# Interface mutations in an antibody Fv against 4a-hydroxytetrahydrobiopterin dehydratase

Target, bacterial 4a-hydroxytetrahydrobiopterin dehydratase: MDKLTEEQINESMSSLPGWKHESGSIKKVFKTSSYPASMGFVTAIGGYCQKRNHHPDYILMKFKEVEVSFSTHSAGGITENDIEIARDLEKIPI

Starting Fv, numbered sequentially along each chain: VH: QVQLVQSGAEVKKPGASVKVSCKGSGYSFKYAVIHWVRQAPGQRLEWIGEIYNKDGDTKYNQKFKGRVTLTVDISASTAYMELSSLRSEDTAVYYCARFRSLNGYFVFDIWGQGTLVTVSS VL: DVVMTQSPLSLPVTPGEPASISCRSSQSLLNSYDDNYLNWYLQKPGQSPQLLIYGASNRFSGVPDRFSGSGSGTDFTLKISRVEAEDVGVYYCMQVSQRPITFGQGTKVEIK

The predicted pose of the binder on its target:
Amino acid sequence: MDKLTEEQINESMSSLPGWKHESGSIKKVFKTSSYPASMGFVTAIGGYCQKRNHHPDYILMKFKEVEVSFSTHSAGGITENDIEIARDLEKIPI
Amino acid sequence: QVQLVQSGAEVKKPGASVKVSCKGSGYSFKYAVIHWVRQAPGQRLEWIGEIYNKDGDTKYNQKFKGRVTLTVDISASTAYMELSSLRSEDTAVYYCARFRSLNGYFVFDIWGQGTLVTVSS
Amino acid sequence: DVVMTQSPLSLPVTPGEPASISCRSSQSLLNSYDDNYLNWYLQKPGQSPQLLIYGASNRFSGVPDRFSGSGSGTDFTLKISRVEAEDVGVYYCMQVSQRPITFGQGTKVEIK
């Protein structure tokens, strides 16, 4: 999977409301209703990432927030894999 | 020179359907998100929906759900908006627009020229 | 839905004078990174809308520096420091914080 150009990133990111492209990664903070909801969301993220064999740079769980960050280290930037996993996460009900 | 070129004006009877095309050039159409917005005479702009060209995934303004269908033909670099069961209230200029990220913000940076759809008996 | 409310709806101005347009949203337009998802567009007579300001305060490429945007959260302002004849048209604020994307009513700026 090849590294996306800046133009391709800017176009495909428009399908990801609330995501930010910064420092070679794409990231978003998801707000949740409670601490158990945050834990459940983290577990769901883990499941989707494992299914795609594409894992985040990090997942940061706070009390009612979960931040995720994606990049493709082997490509040195953002690839389709990063965009597609982010789109999967948007489908998870919170 | 990035541009979106829309099909020409249409006159339709109530109850008919209209399909407006939006052809993109000068950029990679595959990753684009195309939005559709309309403006009735003297009214504010009104968002209809969006389509992600890569997988055809759509989001619709609930006001239009059930009557609007957005599609894309990637090989022709063309997006389509079809509106069915037309009423006189659907008389408007219909725009397609490219939605993109700009420094972490989201904007319509390129608009089609607009397509006037007139619905009259 | 996020309701966008502009004022005034009609703004006759004398050439060379400043103009100010207010936009208020029914919900905060800030994301978790404190970015304001508020844009301003100008629709000149007979034309498609064109982007002026994005993220509340950032001028789009090619937009003259007499245009400036300010505000945060729910209250935003577009200012034109010296109105020129080419600035006539309808100005819209637009939120992209959530779907459906919604626009203000528009402010018609015209030379008197």

All structures and binding changes were computed by a predictive model rather than measured.

Mutant 1. Where S to K at VH position 28 and N to D at VL position 31 were introduced, predicted affinity climbed. VL N31 had lacked a stable partner, whereas the aspartate formed a salt bridge with target K20, which also gained hydrogen bonds from VH G104 and VL Y37. VH K28, like the serine, only grazed the target. Charge pairing was the likelier cause, although neither mutation was tested alone. This mutant became the current lead.

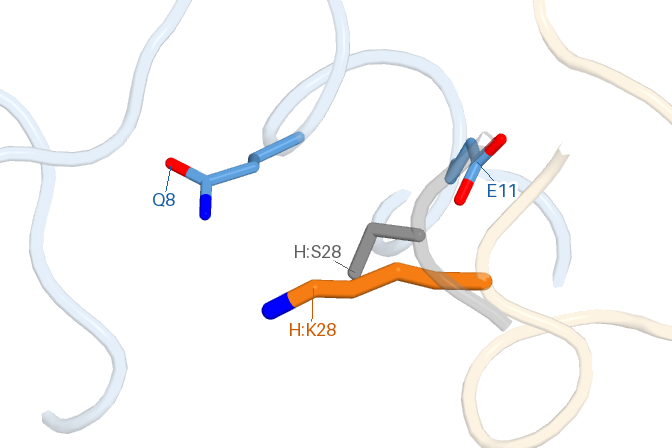
S to K at VH position 28 near target Q8 and E11, with the old side chain gray, the new one orange and target residues blue. Throughout, dashed lines are the polar contacts of just the one model drawn; the discussion ignores those that don't recur across predictions.

Mutant 2. With S to D at VH position 101, predicted affinity for the target fell sharply. The serine, in CDR-H3, had rested against target M13, but the mutant could not be placed reliably on the target. A carboxylate may have been poorly tolerated beside that nonpolar side chain. The serine was kept.

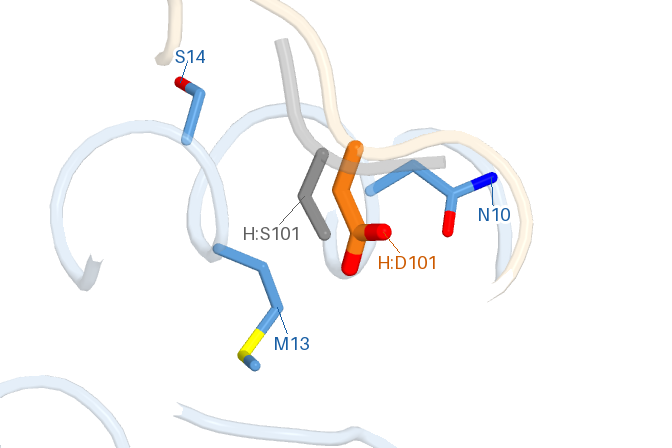
S to D at VH position 101, with target N10, M13 and S14.

Mutant 3. Relative to the current lead, Y to L at VH position 31 made the modelled interaction neither clearly stronger nor weaker. The tyrosine had packed against target E80, while leucine only brushed target E11 and S14. The ring therefore seemed dispensable, but the lead was unchanged.

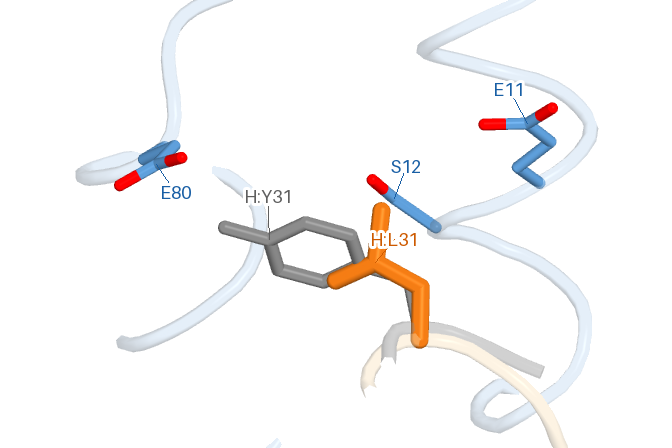
Y to L at VH position 31, with target E11, S12 and E80.

Mutant 4. Where V to T was made at VH position 33, predicted affinity was essentially preserved. Valine had lain against target S14 and S15; the similarly sized threonine packed against S14 alone and hydrogen-bonded to it. The new bond may have just offset the lost packing, and the mutation was not adopted.

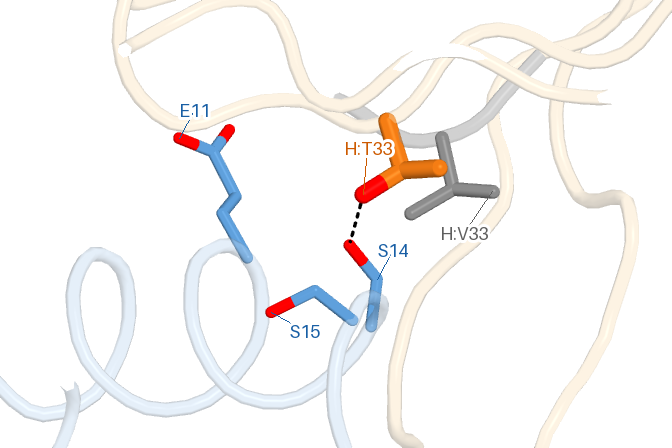
V to T at VH position 33, with target E11, S14 and S15.

Mutant 5. With G to N at VH position 104, computed affinity rose. Glycine had offered only a backbone hydrogen bond to target K20. Asparagine packed against that lysine and hydrogen-bonded to the backbone of target H21, suggesting that its amide helped anchor CDR-H3 to this strand. This mutant became the current lead.

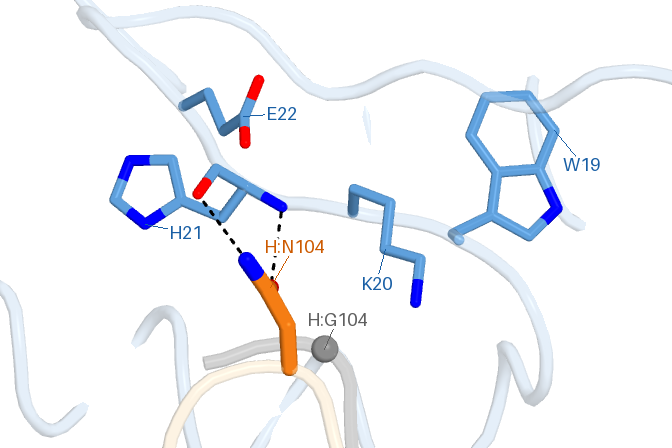
G to N at VH position 104, with target W19, K20, H21 and E22.

Mutant 6. Relative to the current lead, Y to H at VH position 31, Y to L at VH 52, S to T at VH 101 and Y to L at VL 33 made the predicted interaction much weaker. VL Y33 had spanned target K20, K27, K28 and V29 and hydrogen-bonded to E67; leucine reached only K20. VH 52 lost its packing against target R87, and VH D55 and D57 lost their salt bridges to it. These losses apparently outweighed new hydrogen bonds between VH T101 and target N10, and the set was dropped.

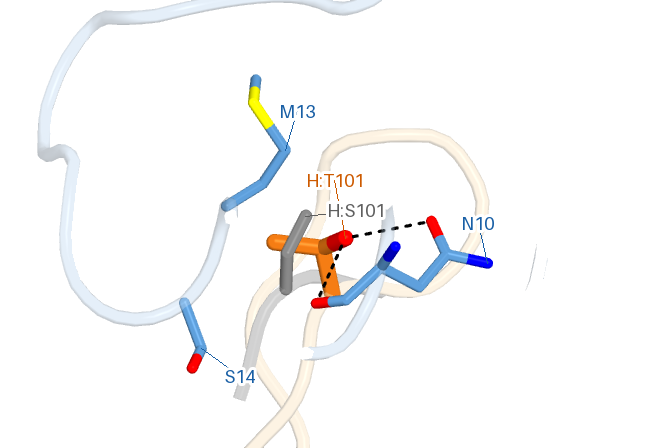
S to T at VH position 101, with target N10, M13 and S14.

Mutant 7. Where F to W at VH position 99 and Y to V at VL position 33 were combined, predicted affinity dropped steeply. No dependable binding arrangement emerged. Valine was probably too short to cover the target strands as tyrosine had, but the bulkier VH W99 could also have contributed. Neither was kept.

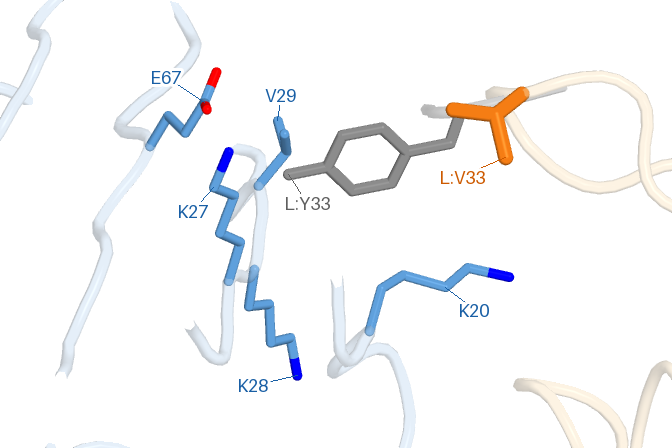
Y to V at VL position 33, with target K20, K27, K28, V29 and E67.

Mutant 8. With V to R at VH position 33 and Y to Q at VL position 33, expected affinity fell sharply. The modelled complex was again too uncertain to assign contacts. Arginine may have crowded target S14 and S15, while glutamine lacked the broad face of the tyrosine ring. The lead was retained.

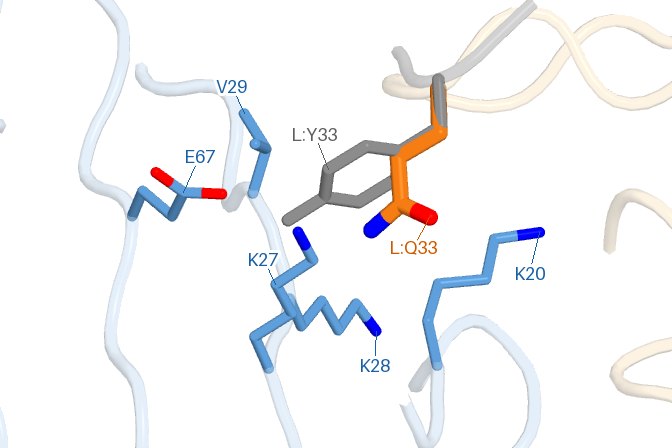
Y to Q at VL position 33, overlaid on the earlier design's pose, with target K20, K27, K28, V29 and E67.

Mutant 9. Relative to the current lead, F to Y at VH position 106 left the predicted interaction about as strong. Both rings lay against target L16 and P17, and tyrosine added hydrogen bonds to the target backbone at L16 and W19. Those bonds may only have repaid the cost of removing water from the hydroxyl. Phenylalanine stayed.

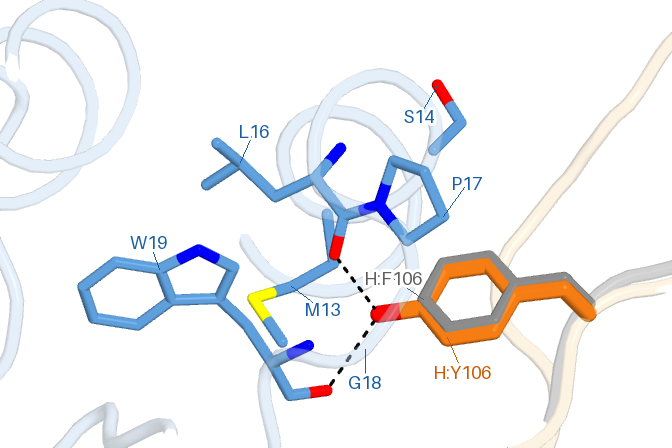
F to Y at VH position 106, with target L16, P17 and W19.

Mutant 10. Where V to Q at VH position 33, R to T at VH 100, S to D at VL 32 and D to Y at VL 35 were made, predicted affinity declined. VH 100 lost its salt bridge to target E7, VL 35 lost its bridge to target K20, and VH 33 no longer packed against target S14. New bonds from VL D32 to target K31 and from VH T100 to the target E11 backbone seemingly did not compensate. The set was discarded.

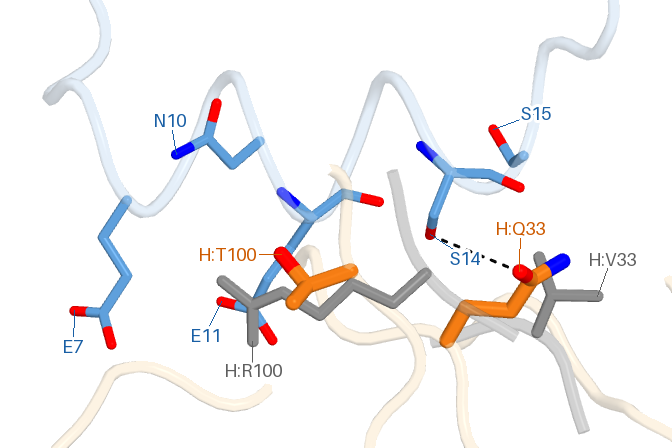
R to T at VH position 100 and V to Q at VH position 33, with target E7, E11, S14 and S15.

Mutant 11. With R to S at VH position 100, S to L at VL 32, D to N at VL 35 and R to E at VL 99, computed affinity fell steeply. VL 32 shifted from target V29 to K31, and VL 99 had little contact before or after. Neutral residues at VH 100 and VL 35 again removed the salt bridges to target E7 and K20, suggesting that one or both mattered. None was carried forward.

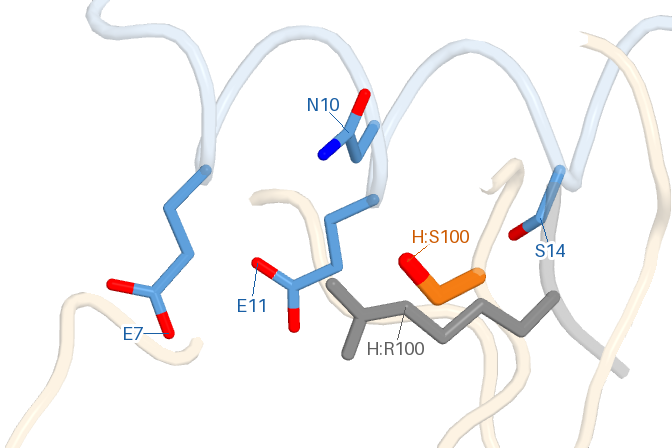
R to S at VH position 100, with target E7, N10, E11 and S14.

Mutant 12. Relative to the current lead, D to Y at VL position 31 and Y to W at VL position 33 made the predicted interaction weaker. Tryptophan preserved the broad strand packing but hydrogen-bonded to the target G18 backbone instead of E67. VL Y31 lay against target P17 and G18, giving up the salt bridge to K20. Added aromatic surface appeared a poor substitute for those polar contacts, and the lead stood.

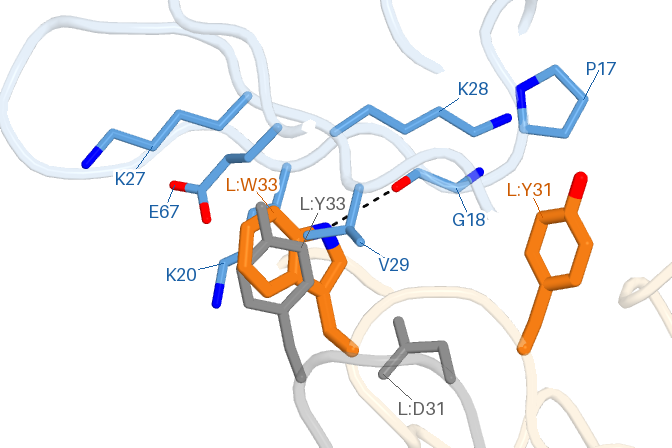
Y to W at VL position 33 and D to Y at VL position 31, with target P17, G18, K20 and E67.

Mutant 13. Where VH received K to R at position 30, Y to L at 31, A to G at 32 and V to T at 33, predicted affinity climbed. VH R30 formed a salt bridge to target E80 that the lysine had lacked in the lead. VH L31 traded a hydrogen bond to E80 for packing against target Q8, E11 and E80, and VH T33 bonded to target S14 through both backbone and side chain. The leucine and threonine had each been neutral in an earlier lead, so the gain may have come from arginine, glycine's flexibility or the combination. This mutant became the current lead.

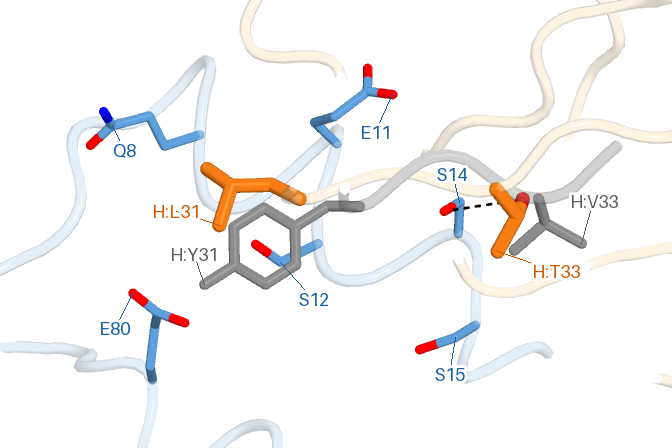
Y to L at VH position 31 and V to T at VH position 33, with target Q8, E11, S14 and E80.

Mutant 14. With K to Y at VH position 54, modelled affinity fell. Lysine had formed salt bridges with target E80 and E84, whereas tyrosine merely grazed E84. The bridge from VH R30 to target E80 also disappeared. This acidic patch appeared to favor a positive charge, and lysine was kept.

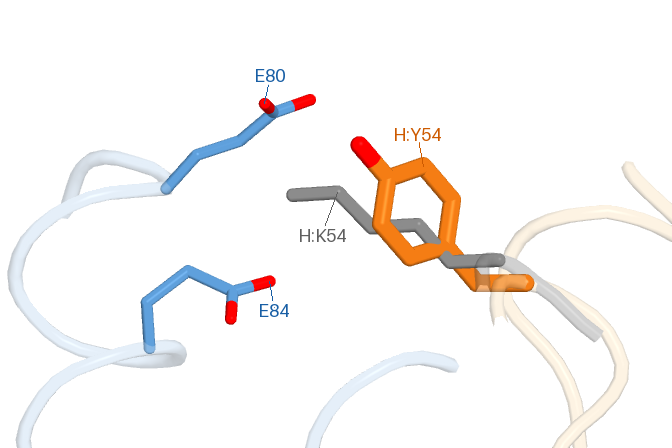
K to Y at VH position 54, with target E80 and E84.

Mutant 15. Relative to the current lead, the VH mutations G to Y at position 32, D to E at 57, F to Y at 99 and S to Q at 101 made the predicted interaction far weaker. VH E57 lost the salt bridge to target R87 despite its unchanged charge, and VH Q101 left target N10 for M13 and W19. VH Y32 packed against target E11 and may have displaced its loop, since VH Y27, R30 and L31 each lost a contact. The set was rejected.

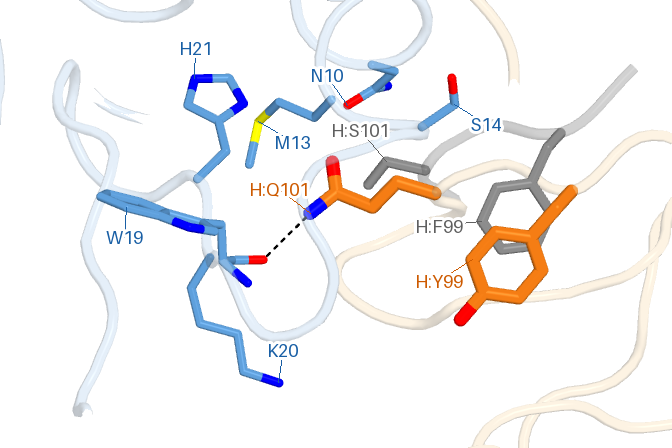
S to Q at VH position 101 and F to Y at VH position 99, with target N10, M13, S14 and W19.

Mutant 16. Where K to P at VH position 54 and S to K at VH position 101 were made, predicted affinity dropped sharply. Proline abolished the salt bridges to target E80 and E84. VH K101 kept the backbone bond with target N10 and also reached M13 and W19, but VH T33 lost its packing against target S14 and S15. Either mutation could have disturbed the fit, and neither was retained.

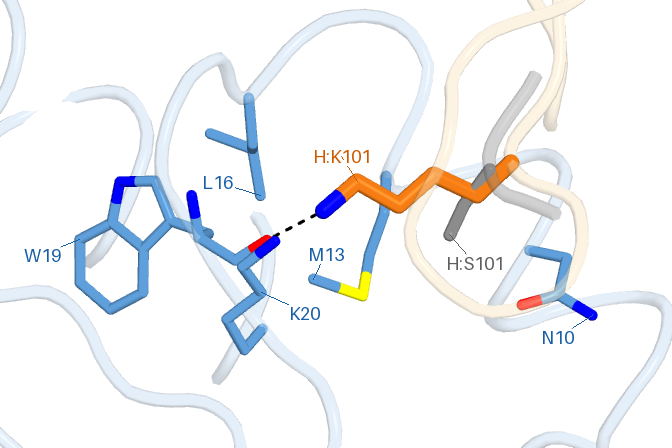
S to K at VH position 101, with target N10, M13 and W19.

Mutant 17. With T to Q at VH position 33 and Y to E at VL position 33, computed affinity fell steeply. Glutamine replaced threonine's two hydrogen bonds to target S14 with a bond to that residue's backbone. Glutamate only skimmed target K20, losing the strand packing and the bond to target E67, whose like charge may have repelled it. The lead was unchanged.

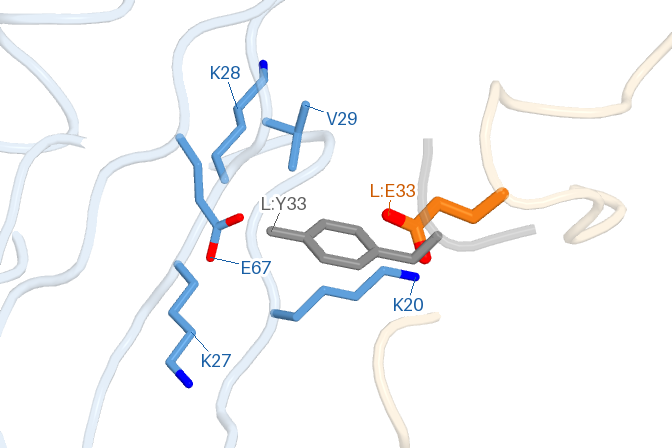
Y to E at VL position 33, with target K20, K27, K28, V29 and E67.

Mutant 13 was the best overall, with predicted binding far stronger than that of the starting Fv. It carried VH K28, R30, L31, G32, T33 and N104, together with VL D31: VH: QVQLVQSGAEVKKPGASVKVSCKGSGYKFRLGTIHWVRQAPGQRLEWIGEIYNKDGDTKYNQKFKGRVTLTVDISASTAYMELSSLRSEDTAVYYCARFRSLNNYFVFDIWGQGTLVTVSS VL: DVVMTQSPLSLPVTPGEPASISCRSSQSLLDSYDDNYLNWYLQKPGQSPQLLIYGASNRFSGVPDRFSGSGSGTDFTLKISRVEAEDVGVYYCMQVSQRPITFGQGTKVEIK

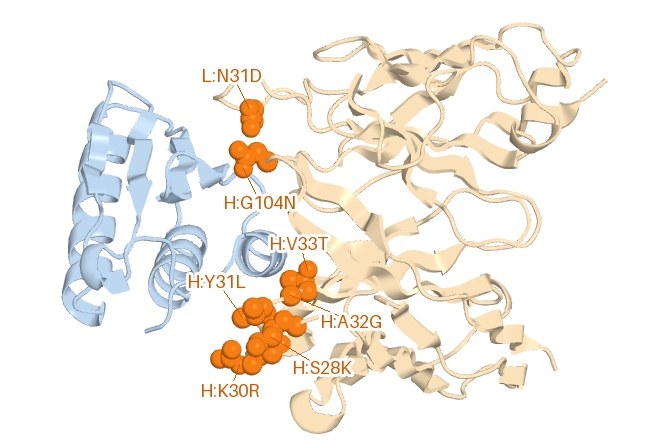
The final complex, with the target pale blue, the binder pale orange and side chains that differ from the start as orange spheres.

The predictions favored a binder that matched the target's charges patch by patch. Basic VH R30 and K54 faced the target E80 and E84 patch, while VH R98 and R100 paired with target E11 and E7, respectively. Aspartates at VH 55 and 57 met target R87, and those at VL 31 and 35 met target K20. The preferred design also placed aromatic rings at VL 33 across the target strands, at VH 52 against target R87 and at VH 106 over target L16 and P17. Compact residues suited VH 33 (valine or threonine) and VH 101 (serine) beside the target helix, and asparagine at VH 104 reached the target H21 backbone.

The predictions disfavored removing those paired charges, lengthening VH 33, and replacing VH S101 or VL Y33. Among these changes, only aspartate at VH 101 and tyrosine at VH 54 were tested alone; the other cautions were inferred from combined mutations.